# Fitting a nanobody to a charged helical face

How do you cover a patch of leucines and isoleucines when charged side chains run all around it? Burying the hydrocarbon is favorable, but any charge that loses its water needs a new partner. That is the problem posed by this mostly helical site on a PF07374 family protein from Peptoniphilus.

Target sequence: MSRLTPKQYLSQIRHLDSEINSNLLLIEDLKSRALKLGGFNTGDKVQNSKSNNFTNWIDKSVDLEKKIDRQIDKLVDLKDKINREINKMSNPLHRLILINHYILDRSLIEISSTYTYDYSYIKHAHGHALQEFKRCNEEIFK

Starting nanobody: DVQLVESGGGLVQPGGSLRLSCAASESSFYLMPMAWYRQGPGEQRELVAVILSRRNTVYADSVKGRFTISRDNAKNMVYLLMSNLRPEDTAVYYCNRGLSGPWGQGTQVTVSS

This is the structural model for those sequences.
Amino acid sequence: MSRLTPKQYLSQIRHLDSEINSNLLLIEDLKSRALKLGGFNTGDKVQNSKSNNFTNWIDKSVDLEKKIDRQIDKLVDLKDKINREINKMSNPLHRLILINHYILDRSLIEISSTYTYDYSYIKHAHGHALQEFKRCNEEIFK
Amino acid sequence: DVQLVESGGGLVQPGGSLRLSCAASESSFYLMPMAWYRQGPGEQRELVAVILSRRNTVYADSVKGRFTISRDNAKNMVYLLMSNLRPEDTAVYYCNRGLSGPWGQGTQVTVSS
Repeated sequence: MSRLTPKQYLSQIRHLDSEINSNLLLIEDLKSRALKLGGFNTGDKVQNSKSNNFTNWIDKSVDLEKKIDRQIDKLVDLKDKINREINKMSNPLHRLILINHYILDRSLIEISSTYTYDYSYIKHAHGHALQEFKRCNEEIFK
Repeated sequence: DVQLVESGGGLVQPGGSLRLSCAASESSFYLMPMAWYRQGPGEQRELVAVILSRRNTVYADSVKGRFTISRDNAKNMVYLLMSNLRPEDTAVYYCNRGLSGPWGQGTQVTVSS
């Protein structure tokens, strides 16, 4: 069985968000390494060796910046697509839960406290919301 | 198709604080990751801070602990709270929804004594 569950499908946003975060942290590390190699000089020969490594780290950071920019565009498109798919659902509580949890990155506990619901009720409703999402978007889950 | 307008810059003494604002015209603003960049005199534009989700922020090492990025989705605003400002923070600050253009006019921050 290789089909995504509704929860796995909706979790793509969180996974892509985490990938972007990791790549942004890597850019900062690469820039830090480049500054250390280029910033303090001990001699022309050492400088030239560090300059070659400096160029390599800069090139990697440019490639990673381009990748991150593409990932950000994908994240915005994915959020927009999923928002439209959620809005196919007729139950307003189900839409509220899925938007808050998967698009706005709120925990189910946060949702329950924000909207004055019992947490156990929200957990149960979340399961039903996933079932309605699947029914309204069956072409995705064949 | 997002229109972004930066404001809140000015002249401030070292150790001072400023809050930069970025107004977005897009009604789906809350879906977007947002970032602040800066470009100092004769320098390349560099990333300052990113807010991906409400809980997911990344800062450049040079500003970590001094700057805070935040957003207000009800007002379609992104903020950069800058504290303990230093002369090297002098730059034009830009907001954007990516790592590359298009860029607006930006807002000038000058830290000088």

Numbering is sequential along each chain, with no antibody scheme applied. The structures are computer predictions, and each outcome is a calculation on the modelled interface rather than a measurement. Every mutant is built on the current lead and compared with it.

## CDR2 beside the target's Asp17 and Asp105

Changing the nanobody's Leu52 to Thr and Arg54 to Gly is predicted to be harmful. Leu52 lies against the target's Asp17, Ile20 and Asn21, while Arg54 pairs with its Glu110 but sits near its like-charged Arg106. The mutant has no reliable modelled placement, so neither mutation can be singled out.

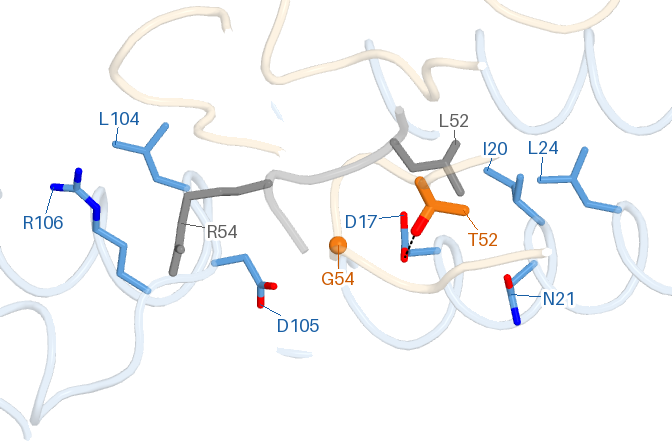
Leu52 to Thr and Arg54 to Gly near the target's Asp17, Asn21 and Arg106, with old side chains gray, new ones orange and target residues blue. Dashes in these pictures mark polar contacts in a single prediction; the text goes by what most predictions agree on, which may be fewer bonds.

Leu52 to Phe with Arg55 to Lys is expected to hurt. The ring needs more room beside the target's Ile20 and Asn21, and lysine offers fewer hydrogen-bond donors than the arginine resting on its Asp105. Either might matter, but the docking is too uncertain to tell.

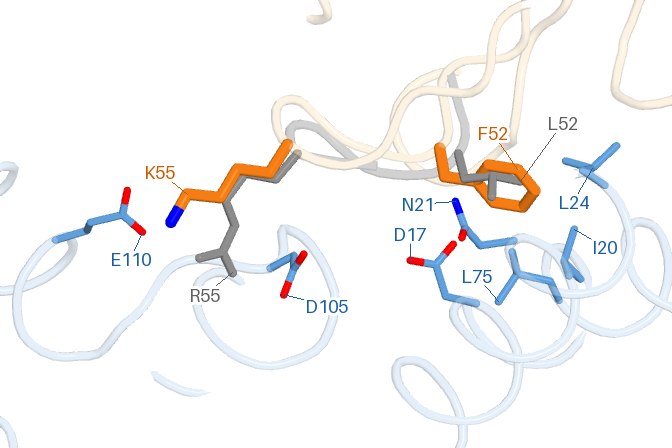
Leu52 to Phe and Arg55 to Lys, laid onto the earlier pose, by the target's Ile20, Asn21 and Asp105.

The prediction for Ser53 to Leu plus Thr57 to Leu is harmful. Ser53 hydrogen-bonds to the target's Asp105, which a leucine side chain cannot do, whereas Thr57 only grazes its Asn21. Losing that bond is a plausible cost, though no dependable complex emerges. The starting design remains the current lead.

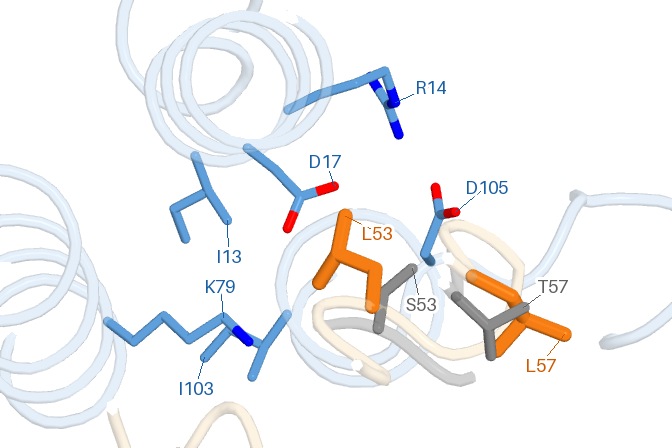
Ser53 to Leu and Thr57 to Leu, with the target's Asp17, Lys79 and Asp105.

## The three loops across the helices

Arg54 to Gly together with Gly98 to Tyr is expected to help. In CDR3, Gly98 hardly reaches the target, but tyrosine packs against its Leu24 and Ile68, a natural place for a ring. Gly54 gives up both the salt bridge to the target's Glu110 and the close approach to its Arg106.

CDR2 also adjusts: Ser53 trades the target's Asp105 for Lys79, Val58 gains contact with its Leu25, and Asn56 loses a hydrogen bond to its Asn21. New packing and relieved repulsion could both contribute, and both mutations enter the current lead.

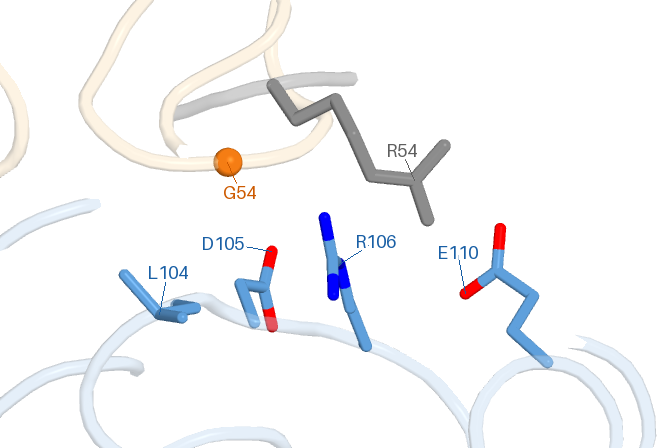
Arg54 to Gly beside the target's Asp105, Arg106 and Glu110.

Leu31 to Tyr with Asn56 to Gly is predicted to be harmful. In CDR1, Leu31 covers the target's Val76 and Lys79; the tyrosine instead meets Lys79, Asp80 and Ile103. Gly56 all but loses the asparagine's contact with the target's Asn21. The nanobody's Val50 and Leu99 shed contacts too, suggesting a looser fit overall.

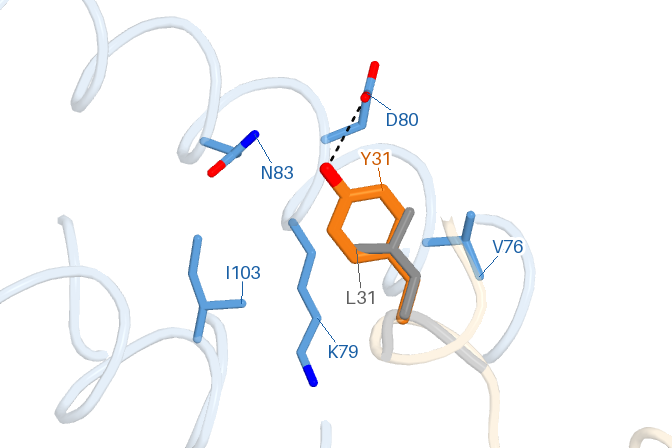
Leu31 to Tyr among the target's Val76, Lys79, Asp80 and Ile103.

Val58 to Glu and Leu99 to Lys are expected to hurt badly. Val58 sits on the target's Leu24 and Leu25, a poor setting for a carboxylate, especially with its Glu28 nearby. Leu99 touches the target's Glu65 and Asp69, so lysine looks reasonable on paper. Without a trustworthy model of this mutant, the charge on the leucine patch is only a suspect.

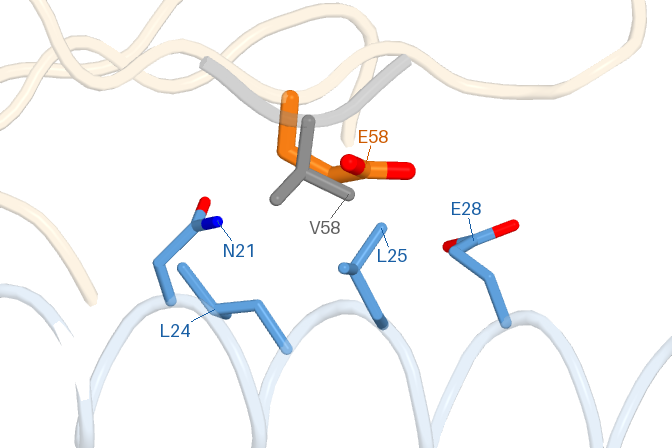
Val58 to Glu by the target's Leu24, Leu25 and Glu28.

For Ser53 to Glu combined with Tyr98 to His, the predicted harm is large. Ser53 now hydrogen-bonds to the target's Asp17 and Lys79, and glutamate might attract the lysine while repelling the aspartate. Histidine offers a smaller, more polar ring to the target's Leu24 and Ile68. Both explanations are tentative, since the mutant's position is unresolved.

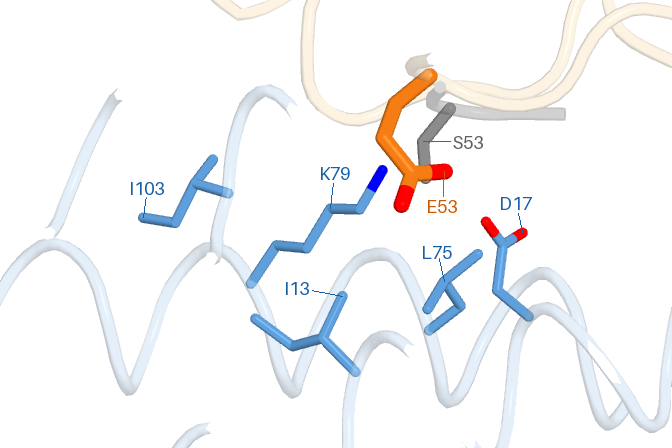
Ser53 to Glu near the target's Asp17 and Lys79.

Leu31 to Trp with Leu52 to Arg is predicted to be very harmful. Leu52 fits against the target's Asp17, Ile20, Asn21 and Leu24, where a long, charged arginine may be hard to accommodate despite the nearby acid. Tryptophan adds considerable bulk over the target's Val76 and Lys79. No convincing arrangement is found that could separate the two effects.

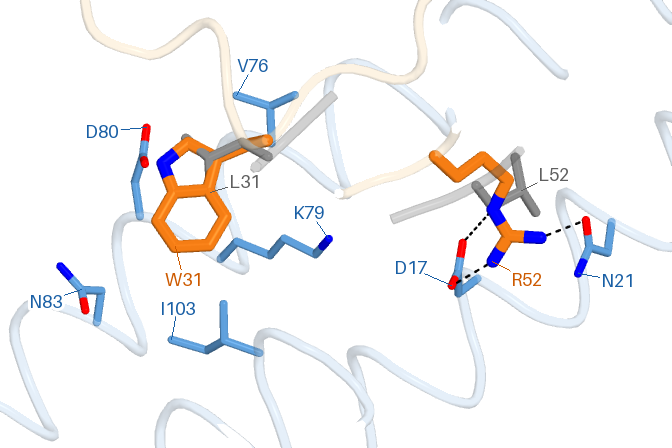
Leu31 to Trp and Leu52 to Arg, with the target's Asp17, Asn21, Val76 and Lys79.

## Polar contacts at the target's Asp17 and Asp80

Leu31 to Tyr paired with Leu52 to Thr is predicted to be helpful. Tyr31 keeps the contacts with the target's Val76 and Lys79, and adds packing and a hydrogen bond at its Asp80. Thr52 gives up the target's Ile20 and Leu24 but hydrogen-bonds to Asp17, which the backbone of the nanobody's Ser53 now engages too. Supplying partners for these acids plausibly outweighs the lost hydrophobic contact.

Both mutations join the current lead. Each has already appeared in a mutant that fared worse, so their value seems to depend on the residues accompanying them.

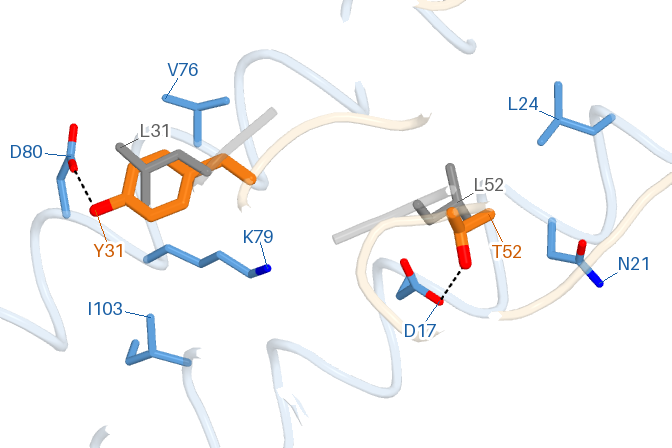
Leu31 to Tyr and Leu52 to Thr by the target's Asp17, Asn21, Lys79 and Asp80.

Tyr31 to Phe plus Val58 to Ile is expected to hurt. Without the hydroxyl, the ring stays on the target's Val76 and Lys79 but loses Asp80. Ile58 keeps the target's Leu24 and Leu25 while losing Glu28. Elsewhere, new contacts form, but the nanobody's Val50 leaves the target's Leu24 and Tyr98 leaves its Ile68. The hydroxyl may matter, though these shifts could also explain the result.

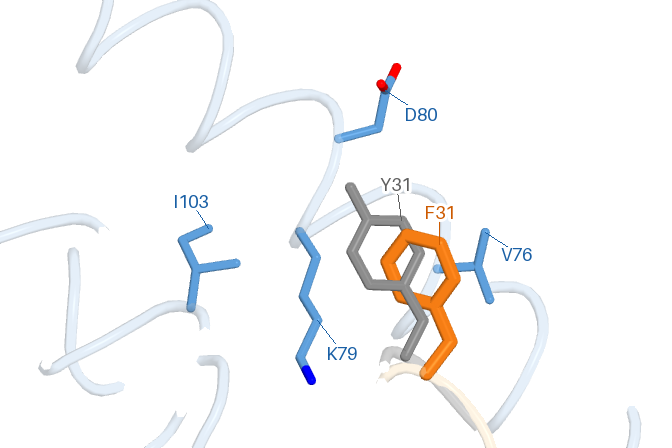
Tyr31 to Phe beside the target's Val76, Lys79 and Asp80.

Gly54 to His alone is predicted to be harmless, with no clear gain. The backbone hydrogen bond to the target's Asp17 survives. Histidine adds packing against the target's Ile13, Arg14, Asp17 and Asp105, and a hydrogen bond to its Tyr102 backbone. The contacts do not explain why this brings no benefit, and the current lead keeps glycine.

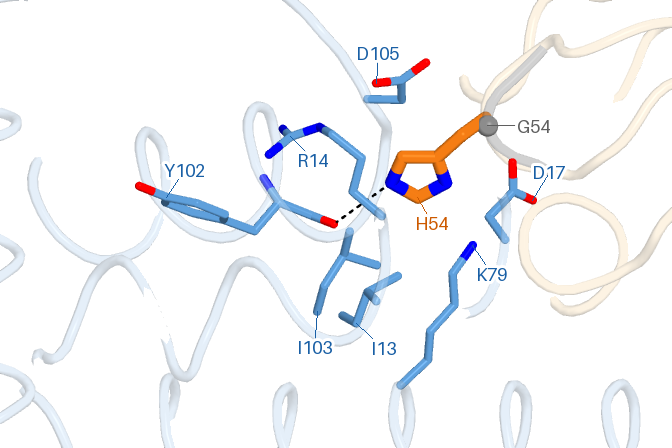
Gly54 to His among the target's Ile13, Arg14, Asp17, Tyr102 and Asp105.

Thr52 to Asn with Arg55 to Tyr is expected to hurt a great deal. By now Arg55 forms salt bridges with the target's Asp105 and Glu110 and bonds to the Asp105 backbone; tyrosine merely brushes that region. Asn52 bonds to the backbone of the target's Asp17 and loses its Asn21, while the nanobody's Asn56 lets go of Asp17. New salt bridges from the nanobody's Arg97 apparently cannot make up for the disrupted CDR2 network.

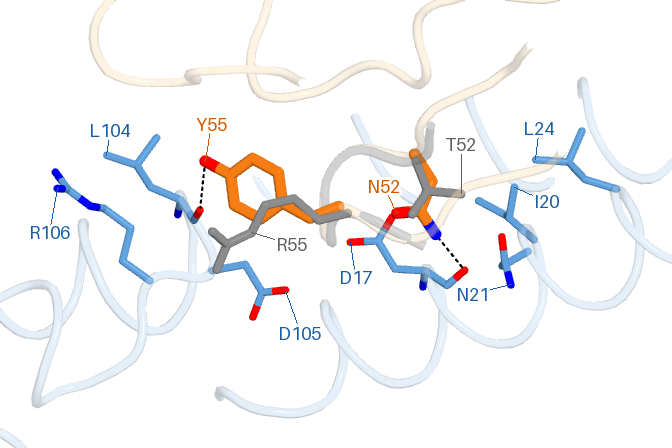
Thr52 to Asn and Arg55 to Tyr near the target's Asp17, Asn21 and Asp105.

Tyr31 to Asp and Gly54 to Asp are predicted to be strongly harmful. The first replaces a ring bonded to the target's Asp80, and the second puts a carboxylate where the nanobody's backbone meets the target's Asp17. Repulsion between acids is a reasonable inference, but there is no reliable structure to check it against.

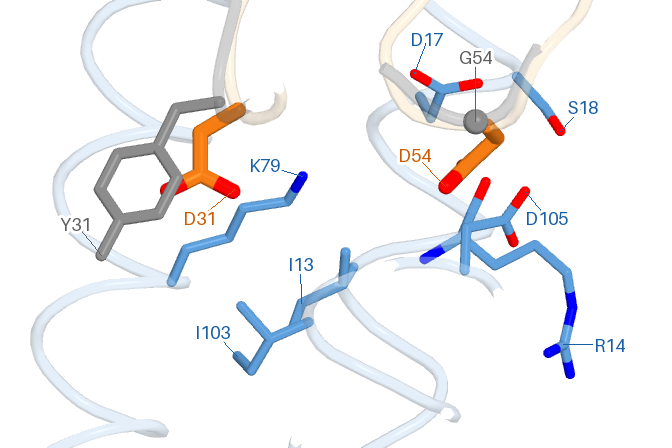
Tyr31 to Asp and Gly54 to Asp, laid onto the earlier pose, with the target's Asp17, Lys79 and Asp105.

## CDR1 and CDR3 over the aliphatic surface

Met32 to Tyr is expected to help greatly. Methionine touches only the target's Val76, whereas tyrosine spans Ile72 and Val76. The broad, rigid ring probably covers this hydrophobic stretch better, even though the nanobody's Tyr30 loses a backbone hydrogen bond to the target's Lys79. As the only mutation here, Tyr32 gets the credit and enters the current lead.

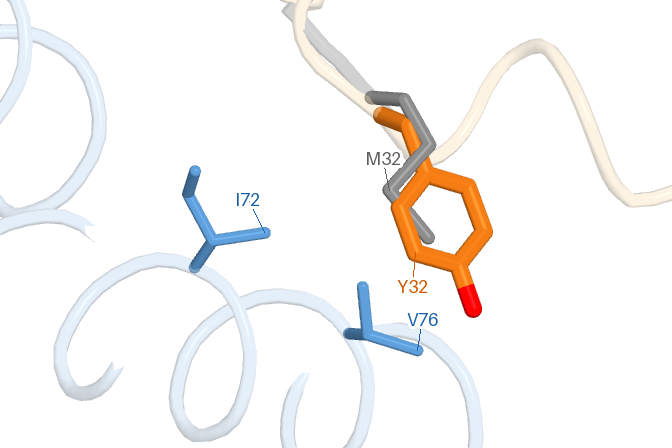
Met32 to Tyr against the target's Ile72 and Val76.

Reverting Tyr31 to Leu and Tyr98 to Gly is predicted to be very harmful. Leu31 keeps the target's Val76 and Lys79 but misses its Asp80. Gly98 makes no lasting contact, giving up the target's Leu24 and Ile68, and neighboring Leu99 comes off the target's Glu65. Tyr30 regains its backbone bond, yet at least one of the two removed rings appears important.

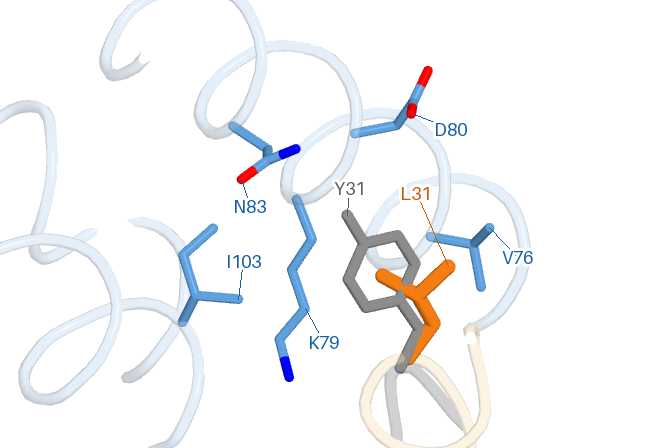
Tyr31 to Leu by the target's Val76, Lys79 and Asp80.

## What this target wants from a binder

The best design carries Leu31 to Tyr, Met32 to Tyr, Leu52 to Thr, Arg54 to Gly and Gly98 to Tyr. It is predicted to be far better than the start, with a confidently modelled interface.

Final nanobody: DVQLVESGGGLVQPGGSLRLSCAASESSFYYYPMAWYRQGPGEQRELVAVITSGRNTVYADSVKGRFTISRDNAKNMVYLLMSNLRPEDTAVYYCNRYLSGPWGQGTQVTVSS

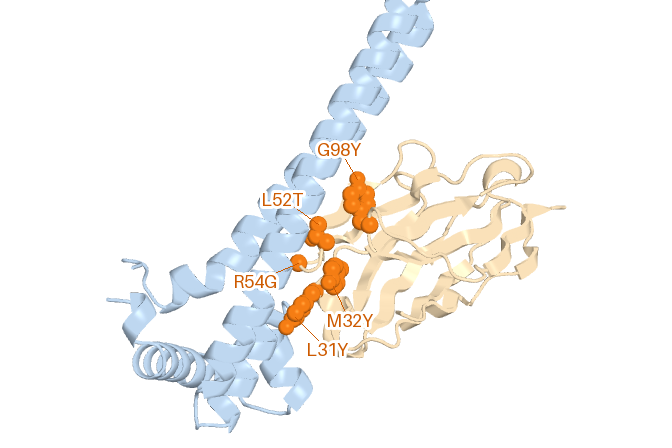
The whole final complex, with the target pale blue, the nanobody pale orange and side chains that differ from the start as orange spheres.

The predictions favor aromatic cover for the target's aliphatic surface. The clearest case is the nanobody's Tyr32 on the target's Ile72 and Val76. Tyr98 on the target's Leu24 and Ile68, and Tyr31 along its Val76, Lys79 and Asp80, have support only from paired mutations. Tyr31's hydrogen bond to Asp80 is absent from the final model, so its packing is the more consistent feature. The nanobody's Val50 and Val58 add compact hydrophobic contact around the target's Leu24.

In CDR2, the predictions favor small hydrogen-bond donors around the target's Asp17: Thr52, Ser53, Asn56 and the backbone of position 54, where glycine and histidine do about equally well. Arg55 supplies the positive charge for the target's Asp105 and Glu110.

With the caveat that these changes all come in pairs, the predictions argue against acids at nanobody positions 31, 53, 54 and 58, bulky residues at 52, and giving up Arg55 or Tyr98.